Engineer: The problem is to cover exposed hydrophobic side chains while accommodating the acidic and basic groups around them. That is the site on our target, a DUF6922 domain-containing protein from Cytophagales, and the binder is a nanobody, numbered sequentially along its chain.

Target sequence: MNWQKKLFWDIDVTTLDTEKHAGFIMERVLHRGDLDDWNQLKKMYGWARLKEEAIKLRNLDLKTLIFLSTILNIPKDQFRCYSQIQLNQNI

Starting nanobody: EVQLVESGGGVVQPGGSLRLSCVASRITVSDYSMAWYRQTPGNQRDWLATIFYDGDTVYADSVKGRFTVSRDNAKNTVYLQMNSLRPEDTALYYCRDYRGDYWGQGTLVTVSS

A model of the two together, with the target as the first chain:
Amino acid sequence: MNWQKKLFWDIDVTTLDTEKHAGFIMERVLHRGDLDDWNQLKKMYGWARLKEEAIKLRNLDLKTLIFLSTILNIPKDQFRCYSQIQLNQNI
Amino acid sequence: EVQLVESGGGVVQPGGSLRLSCVASRITVSDYSMAWYRQTPGNQRDWLATIFYDGDTVYADSVKGRFTVSRDNAKNTVYLQMNSLRPEDTALYYCRDYRGDYWGQGTLVTVSS
């Protein structure tokens, strides 16, 4: 595993399973990573797996959700966390 | 704002057990990955255990087999069950959500004869 130390300073990265913990890894890279980290994420999972995981993510801010919706070509309403983001904006 | 409150610390003899609680407000613990840390004076906080939002758990080697992290969604609480306690487990224990924004004040565990 070849992640920058600043991404995973708060957990022993050797305990992460790239398959079981894909959502955790994706959320960290999307919110705290740079372009090199994003490119590594794409190489590690491939586009199909990224689409599968993206809609299941629980902790996306609006900007990140819009980015994923656009780049993956997935409607915003297919994302698990979309309704919570809408609720927060309407209140 | 999010608030995490740790409790359950105390004084125990070596070999004893304690269960720590972390009660959360303003977040739902099952939507977040949550973790436990501990700190001794003059040192950085050490990661101990994580419960991921899907329920899977991972542990630092120093506590694996002795500590168990769990959660009770109805009480919005994360637990750390500590068994076979040793004097080196003496520390201030903290829980944390993985967004990294919030820490509690901690709960003190003292393992001593």

Analyst: Every structure and outcome here is computed, not measured. Initially, the binder's Phe52 rests against target Leu16, His21 and Phe24, while its framework Trp47 covers target Ile11, Asp12 and Thr15. Binder Asp31, Asp56 and Arg96 form salt bridges with target Arg58, Lys20 and Asp10, respectively.

Engineer: What happens in the opening round, with phenylalanine 52 to leucine and tyrosine 53 to phenylalanine in the binder's CDR2 loop?

Analyst: The pair badly underperforms the starting design in silico. No reliable binding pose emerges. Leucine offers less surface to target Leu16, His21 and Phe24, and the ring beside target Arg58 loses its hydroxyl; either could matter.

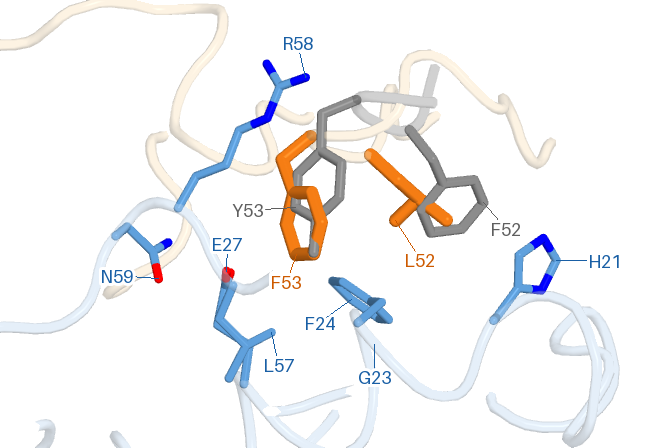
Phenylalanine 52 to leucine and tyrosine 53 to phenylalanine near target His21, Phe24 and Arg58, with old side chains gray, new ones orange and target residues blue. Here and below, any dashes link polar atoms that lie close in one sampled model; the text follows the consensus of the predictions, so the two can differ.

Engineer: And tyrosine 59 to leucine in CDR2, with tyrosine 98 to lysine in CDR3?

Analyst: These are expected to reduce affinity sharply, leaving the pose uncertain. Binder Tyr59 only grazes target Thr15, but Tyr98 lies against target Asp10 and Phe24 and hydrogen-bonds to Asp10's backbone. I suspect lysine replaces that ring poorly.

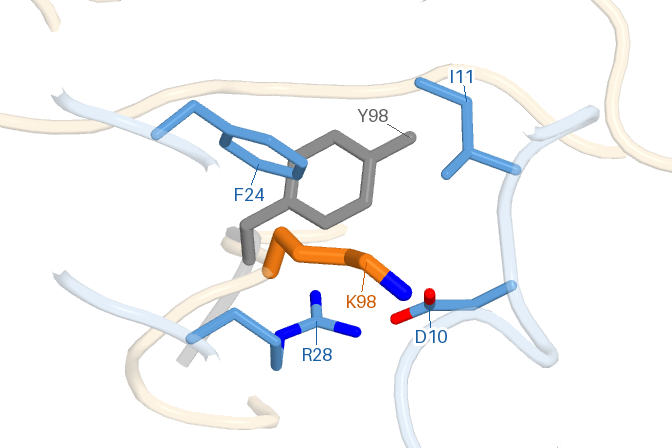
Tyrosine 98 to lysine, overlaid on the earlier pose, near target Asp10 and Phe24.

Engineer: How about serine 33 to isoleucine in CDR1, plus aspartate 56 to glutamine in CDR2?

Analyst: That underperforms heavily in silico, without a dependable pose. Branched isoleucine may fit awkwardly where serine meets target Phe24. Neutral glutamine cannot keep the salt bridge to target Lys20, and might disturb the hydrogen bond to His21.

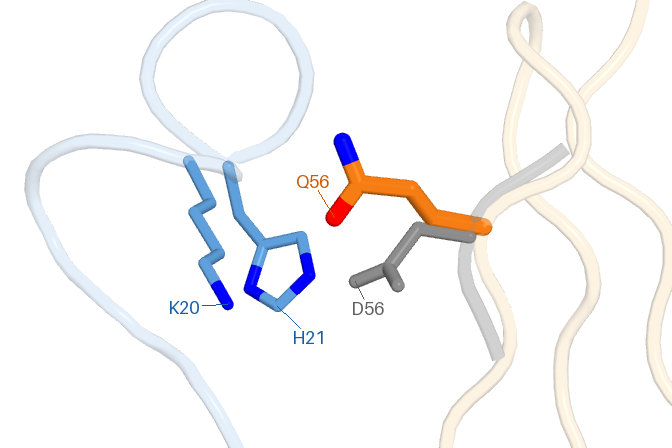
Aspartate 56 to glutamine beside target Lys20 and His21.

Engineer: Take phenylalanine 52 to tyrosine and valine 58 to tyrosine, both in CDR2.

Analyst: A large reduction in affinity is expected, and the docking becomes unreliable. One mutation pushes a hydroxyl toward the patch around target Leu16 and Phe24; the other adds bulk where valine meets target Thr15. Crowding is plausible at either.

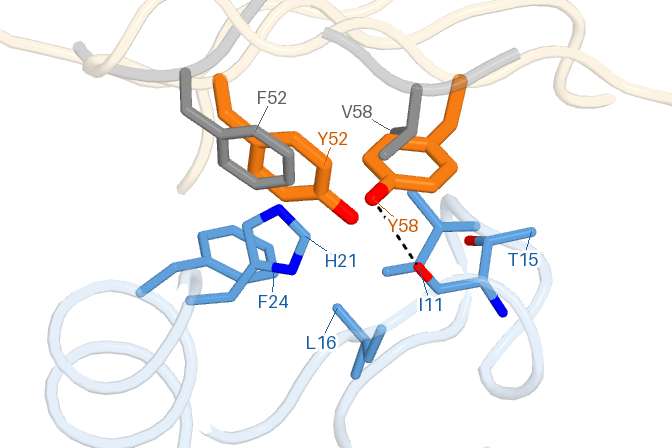
Phenylalanine 52 to tyrosine and valine 58 to tyrosine near target Thr15, Leu16 and Phe24.

Engineer: What of serine 30 to asparagine, tyrosine 53 to isoleucine and arginine 99 to leucine, one in each CDR?

Analyst: In silico, the trio underperforms by far. Binder Ser30 bonds to target Arg58 through backbone, and Arg99 only brushes target Arg32 and Asn59. Losing Tyr53's flat face against Arg58 might hurt, but no trustworthy pose remains to confirm it.

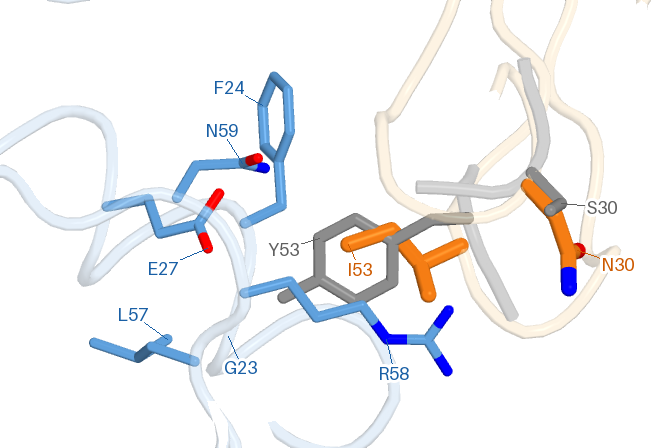
Serine 30 to asparagine and tyrosine 53 to isoleucine near target Arg58 and Asn59.

Engineer: Suppose we take phenylalanine 52 to threonine and tyrosine 98 to aspartate.

Analyst: Affinity is expected to fall steeply. The binder finds no convincing placement after losing both these rings around target Phe24. Aspartate might also repel target Asp10.

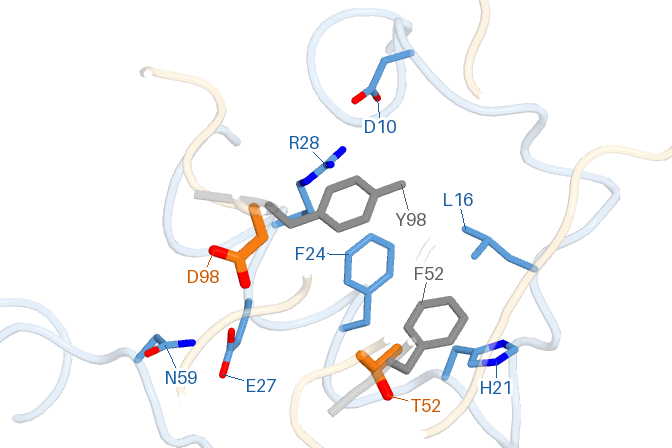
Phenylalanine 52 to threonine and tyrosine 98 to aspartate near target Asp10 and Phe24.

Engineer: Next come tyrosine 32 to aspartate in CDR1, phenylalanine 52 to glutamate and aspartate 56 to glycine.

Analyst: They underperform severely in silico, with the pose unresolved. The ring against target Asn59 goes, a charge faces the hydrophobic patch, and target Lys20 and His21 lose their acidic partner. Any of these could contribute.

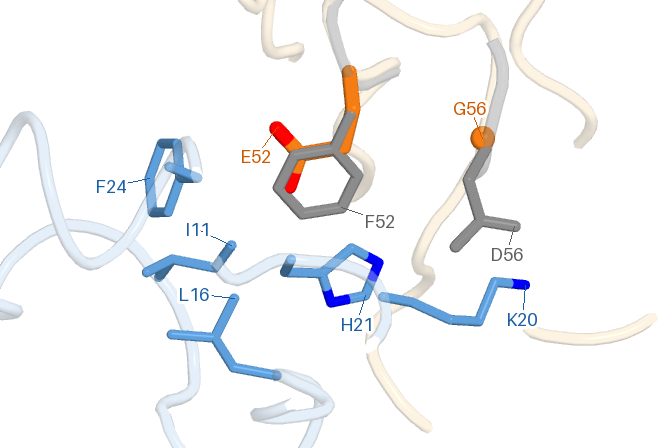
Phenylalanine 52 to glutamate and aspartate 56 to glycine, overlaid on the earlier pose, near target Lys20, His21 and Phe24.

Engineer: What do serine 33 to histidine and, in CDR3, glycine 100 to tryptophan do?

Analyst: Together they outperform the starting design in silico and become the current lead. Binder His33 keeps serine's contact with target Phe24 and adds a hydrogen bond to Glu27, which suits a ring with polar nitrogens. Binder Tyr53 gains contact with target Glu27 and a backbone hydrogen bond with Arg58. Position 100 has no persistent target contact before or after, so histidine is the likelier contributor, though it isn't tested alone.

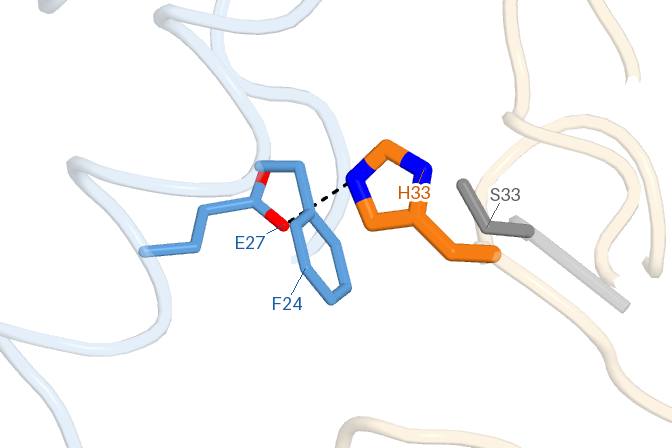
Serine 33 to histidine beside target Phe24 and Glu27.

Engineer: From there, what about phenylalanine 52 to tyrosine with arginine 99 to tryptophan?

Analyst: The combination is expected to reduce affinity greatly, and gives no credible pose. In the current lead, binder Arg99 hydrogen-bonds to target His31 and Asn59's backbone and pairs with Asp61. Tryptophan cannot make that salt bridge, but Tyr52 is also suspect, having appeared in an earlier setback.

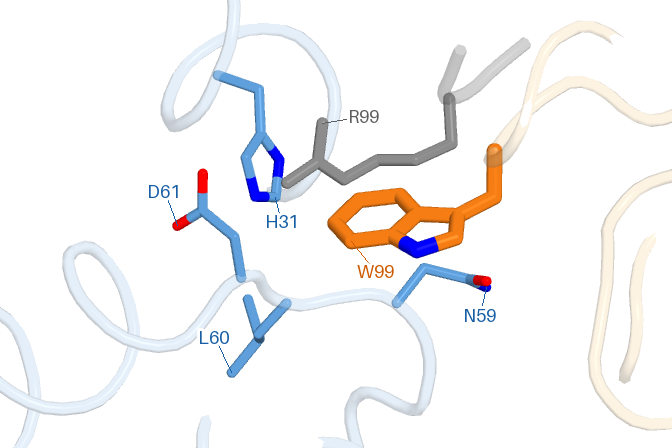
Arginine 99 to tryptophan near target His31, Asn59, Leu60 and Asp61.

Engineer: And tyrosine 59 to histidine, with aspartate 101 to tyrosine in CDR3?

Analyst: This underperforms the current lead in silico. Binder position 59 still just skims target Thr15. Tyr101 touches target Trp9 and Arg32 and hydrogen-bonds to Arg28 and Arg32, but gives up aspartate's salt bridge with Arg32. Contacts with target Arg58 also thin out, so the new bonds apparently don't repay the losses.

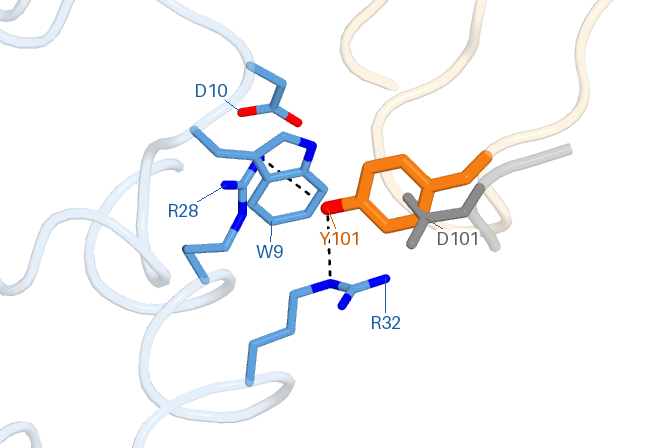
Aspartate 101 to tyrosine near target Trp9, Arg28 and Arg32.

Engineer: How do tyrosine 32 to asparagine and tyrosine 53 to leucine fare?

Analyst: They are expected to reduce affinity. Binder Asn32 hardly reaches target Asn59. Leu53 still touches target Arg58 but loses tyrosine's hydrogen bonds with Glu27 and Arg58. Binder Asp31 gains a salt bridge while Arg99 loses one, leaving the missing rings as the likelier explanation.

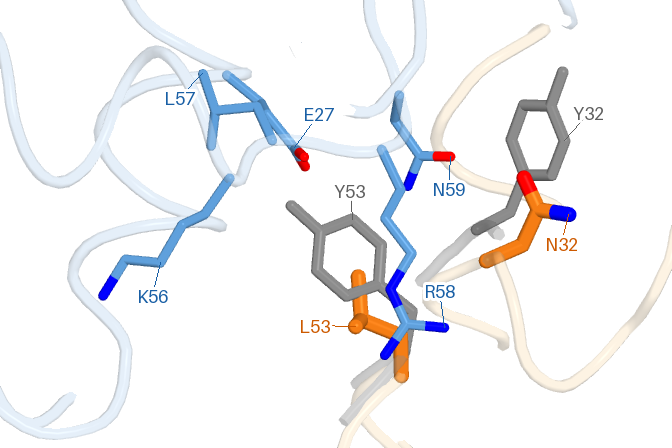
Tyrosine 32 to asparagine and tyrosine 53 to leucine near target Glu27, Arg58 and Asn59.

Engineer: Consider arginine 96 to tryptophan and tyrosine 98 to proline in CDR3.

Analyst: That variant underperforms drastically in silico. Binder Trp96 loses the salt bridge to target Asp10, and Pro98 keeps none of tyrosine's steady contacts. The bridges to target Asp61 and Arg32 vanish too, suggesting the whole loop is disturbed.

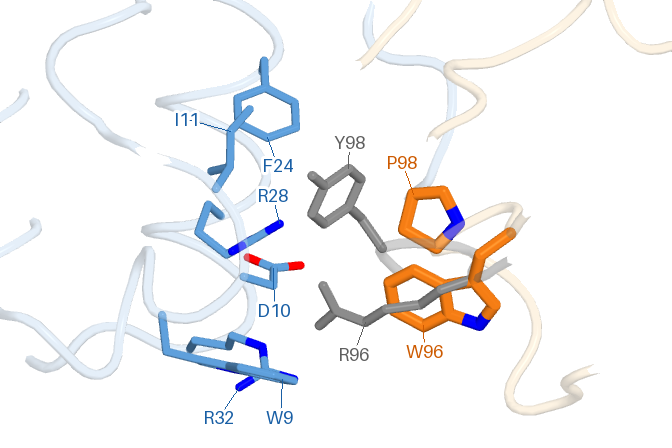
Arginine 96 to tryptophan and tyrosine 98 to proline near target Asp10, Phe24 and Arg32.

Engineer: What about tyrosine 98 to leucine with arginine 99 to tryptophan?

Analyst: This pairing is expected to enhance affinity, and becomes the current lead. Binder Leu98 lets go of target Asp10 and Arg32 but keeps Phe24 covered. Trp99 trades arginine's polar bonds for a broad surface against target His31, Asn59 and Leu60. Hydrophobic burial may compensate, though the credit can't be divided. Tryptophan's presence here strengthens the case against Tyr52 earlier.

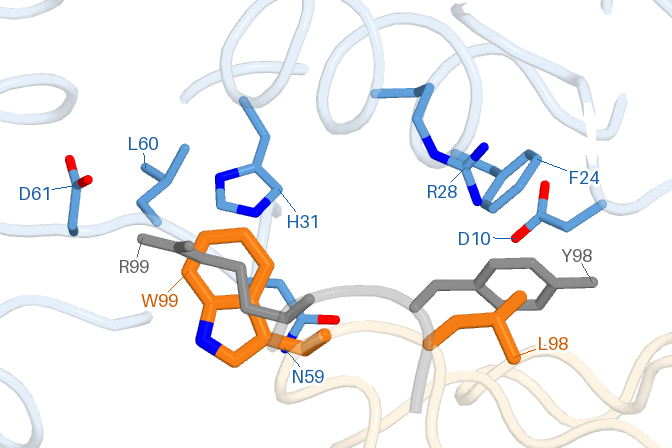
Tyrosine 98 to leucine and arginine 99 to tryptophan near target Phe24, His31 and Leu60.

Engineer: Then phenylalanine 52 to glutamate and leucine 98 to serine?

Analyst: In silico they underperform by a wide margin, with no settled pose. Both replace hydrophobic cover on target Phe24 with polar groups, which are probably costly to bury.

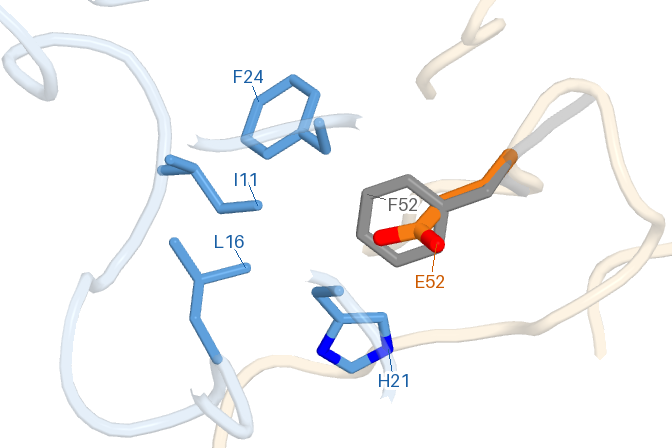
Phenylalanine 52 to glutamate, overlaid on the earlier pose, near target Leu16, His21 and Phe24.

Engineer: And threonine 50 to asparagine with tyrosine 53 to phenylalanine, in CDR2?

Analyst: Expect a steep reduction in predicted affinity. Binder position 50 contacts target Ile11 only lightly either way. Phe53 stays against target Arg58 but loses the hydrogen bonds to Glu27 and Arg58's backbone, along with contact to Asn59. That suggests the hydroxyl matters, although asparagine may share the blame.

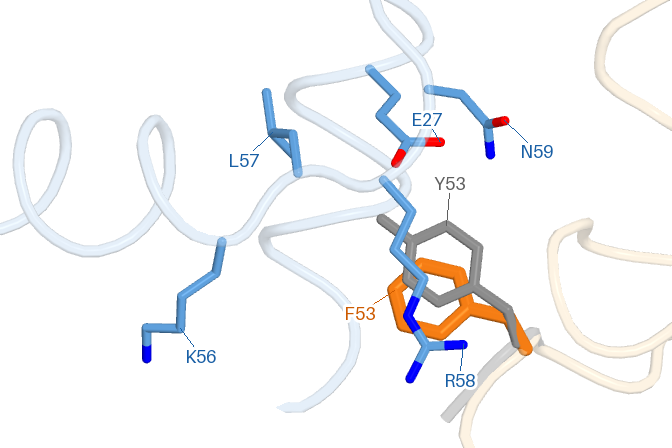
Tyrosine 53 to phenylalanine near target Glu27, Arg58 and Asn59.

Engineer: What follows from tyrosine 32 to histidine, histidine 33 to serine and tryptophan 99 to arginine?

Analyst: The set greatly underperforms the current lead in silico. Binder His32 gains a hydrogen bond to target Asn59, and Arg99 recovers its polar network while leaving Leu60. Meanwhile, binder positions 33 and 53 both lose their hold on target Glu27. Extra polar bonds elsewhere seem not to compensate.

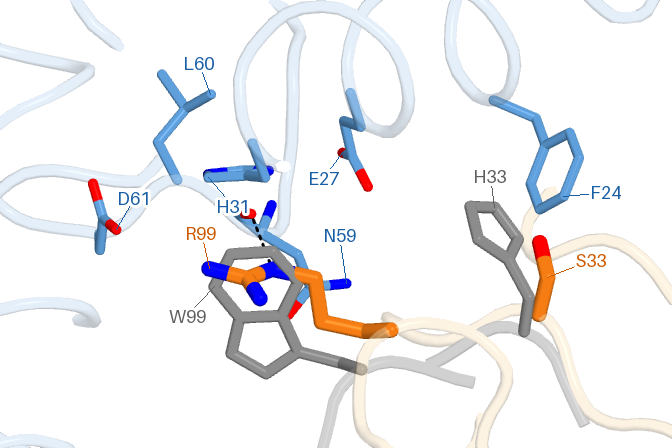
Histidine 33 to serine and tryptophan 99 to arginine near target Glu27, Leu60 and Asp61.

Engineer: How about aspartate 54 to glutamate in CDR2, arginine 96 to lysine and leucine 98 to tyrosine?

Analyst: These outperform the current lead in silico and are carried forward. Binder Lys96 keeps the salt bridge to target Asp10 without arginine's closeness to the positive Arg32, possibly easing repulsion. Tyr98 still covers target Phe24 and regains its bond to Asp10's backbone. Glu54, previously out of contact, merely grazes target Gly23. The gain comes despite binder Asp56 losing its bridge to target Lys20, and no mutation is isolated.

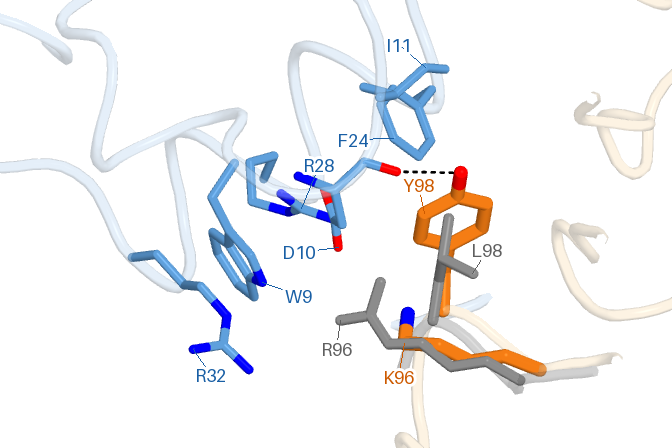
Arginine 96 to lysine and leucine 98 to tyrosine near target Asp10, Phe24 and Arg32.

Engineer: And tyrosine 32 to histidine with threonine 50 to methionine?

Analyst: They are expected to reduce affinity substantially. Binder His32 scarcely meets target Asn59. Met50 reaches past target Ile11 to Phe24, but binder Phe52 loses contact with Ile11 and His33 loses its bond to Glu27. The longer side chain may displace its neighbors.

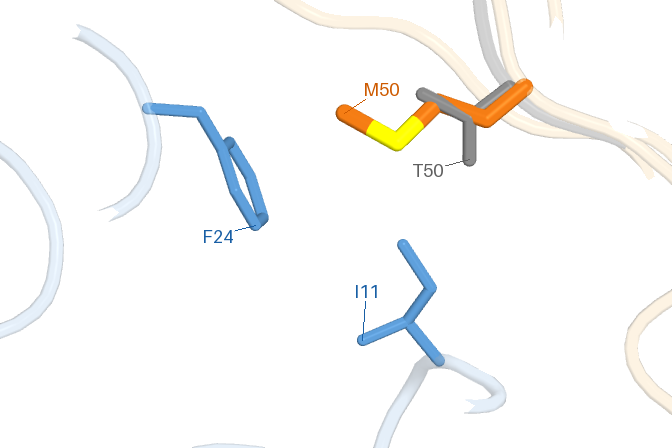
Threonine 50 to methionine beside target Ile11 and Phe24.

Engineer: Which design comes out best overall?

Analyst: The one from round 17, which far outperforms the start in silico and has a confidently predicted interface. It carries serine 33 to histidine, aspartate 54 to glutamate, arginine 96 to lysine, arginine 99 to tryptophan and glycine 100 to tryptophan.

Final nanobody: EVQLVESGGGVVQPGGSLRLSCVASRITVSDYHMAWYRQTPGNQRDWLATIFYEGDTVYADSVKGRFTVSRDNAKNTVYLQMNSLRPEDTALYYCKDYWWDYWGQGTLVTVSS

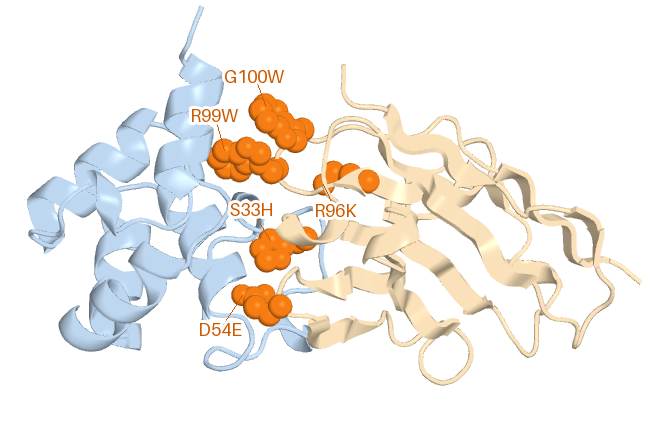
The whole final complex, with the target pale blue, the binder pale orange and side chains that differ from the start as orange spheres.

Engineer: So what does this target want from a binder?

Analyst: The predictions favor hydrophobic cover around target Ile11, Leu16 and Phe24, supplied by binder Trp47, Phe52 and tyrosine at 98, where leucine is tolerated. They favor His33 and Tyr53 hydrogen-bonding to target Glu27, Tyr32 against target Asn59, and Trp99 across target His31 and Leu60. Target Asp10 is served by binder Tyr37 and a positive residue at 96, while target Arg32 suits an acid at 101.

They disfavor replacing binder Phe52 or Tyr53, putting charged or small polar residues or proline at 98, and enlarging Thr50. Since the mutations come in groups, these preferences remain inferences, but adding polar bonds at the expense of the established contacts is best avoided.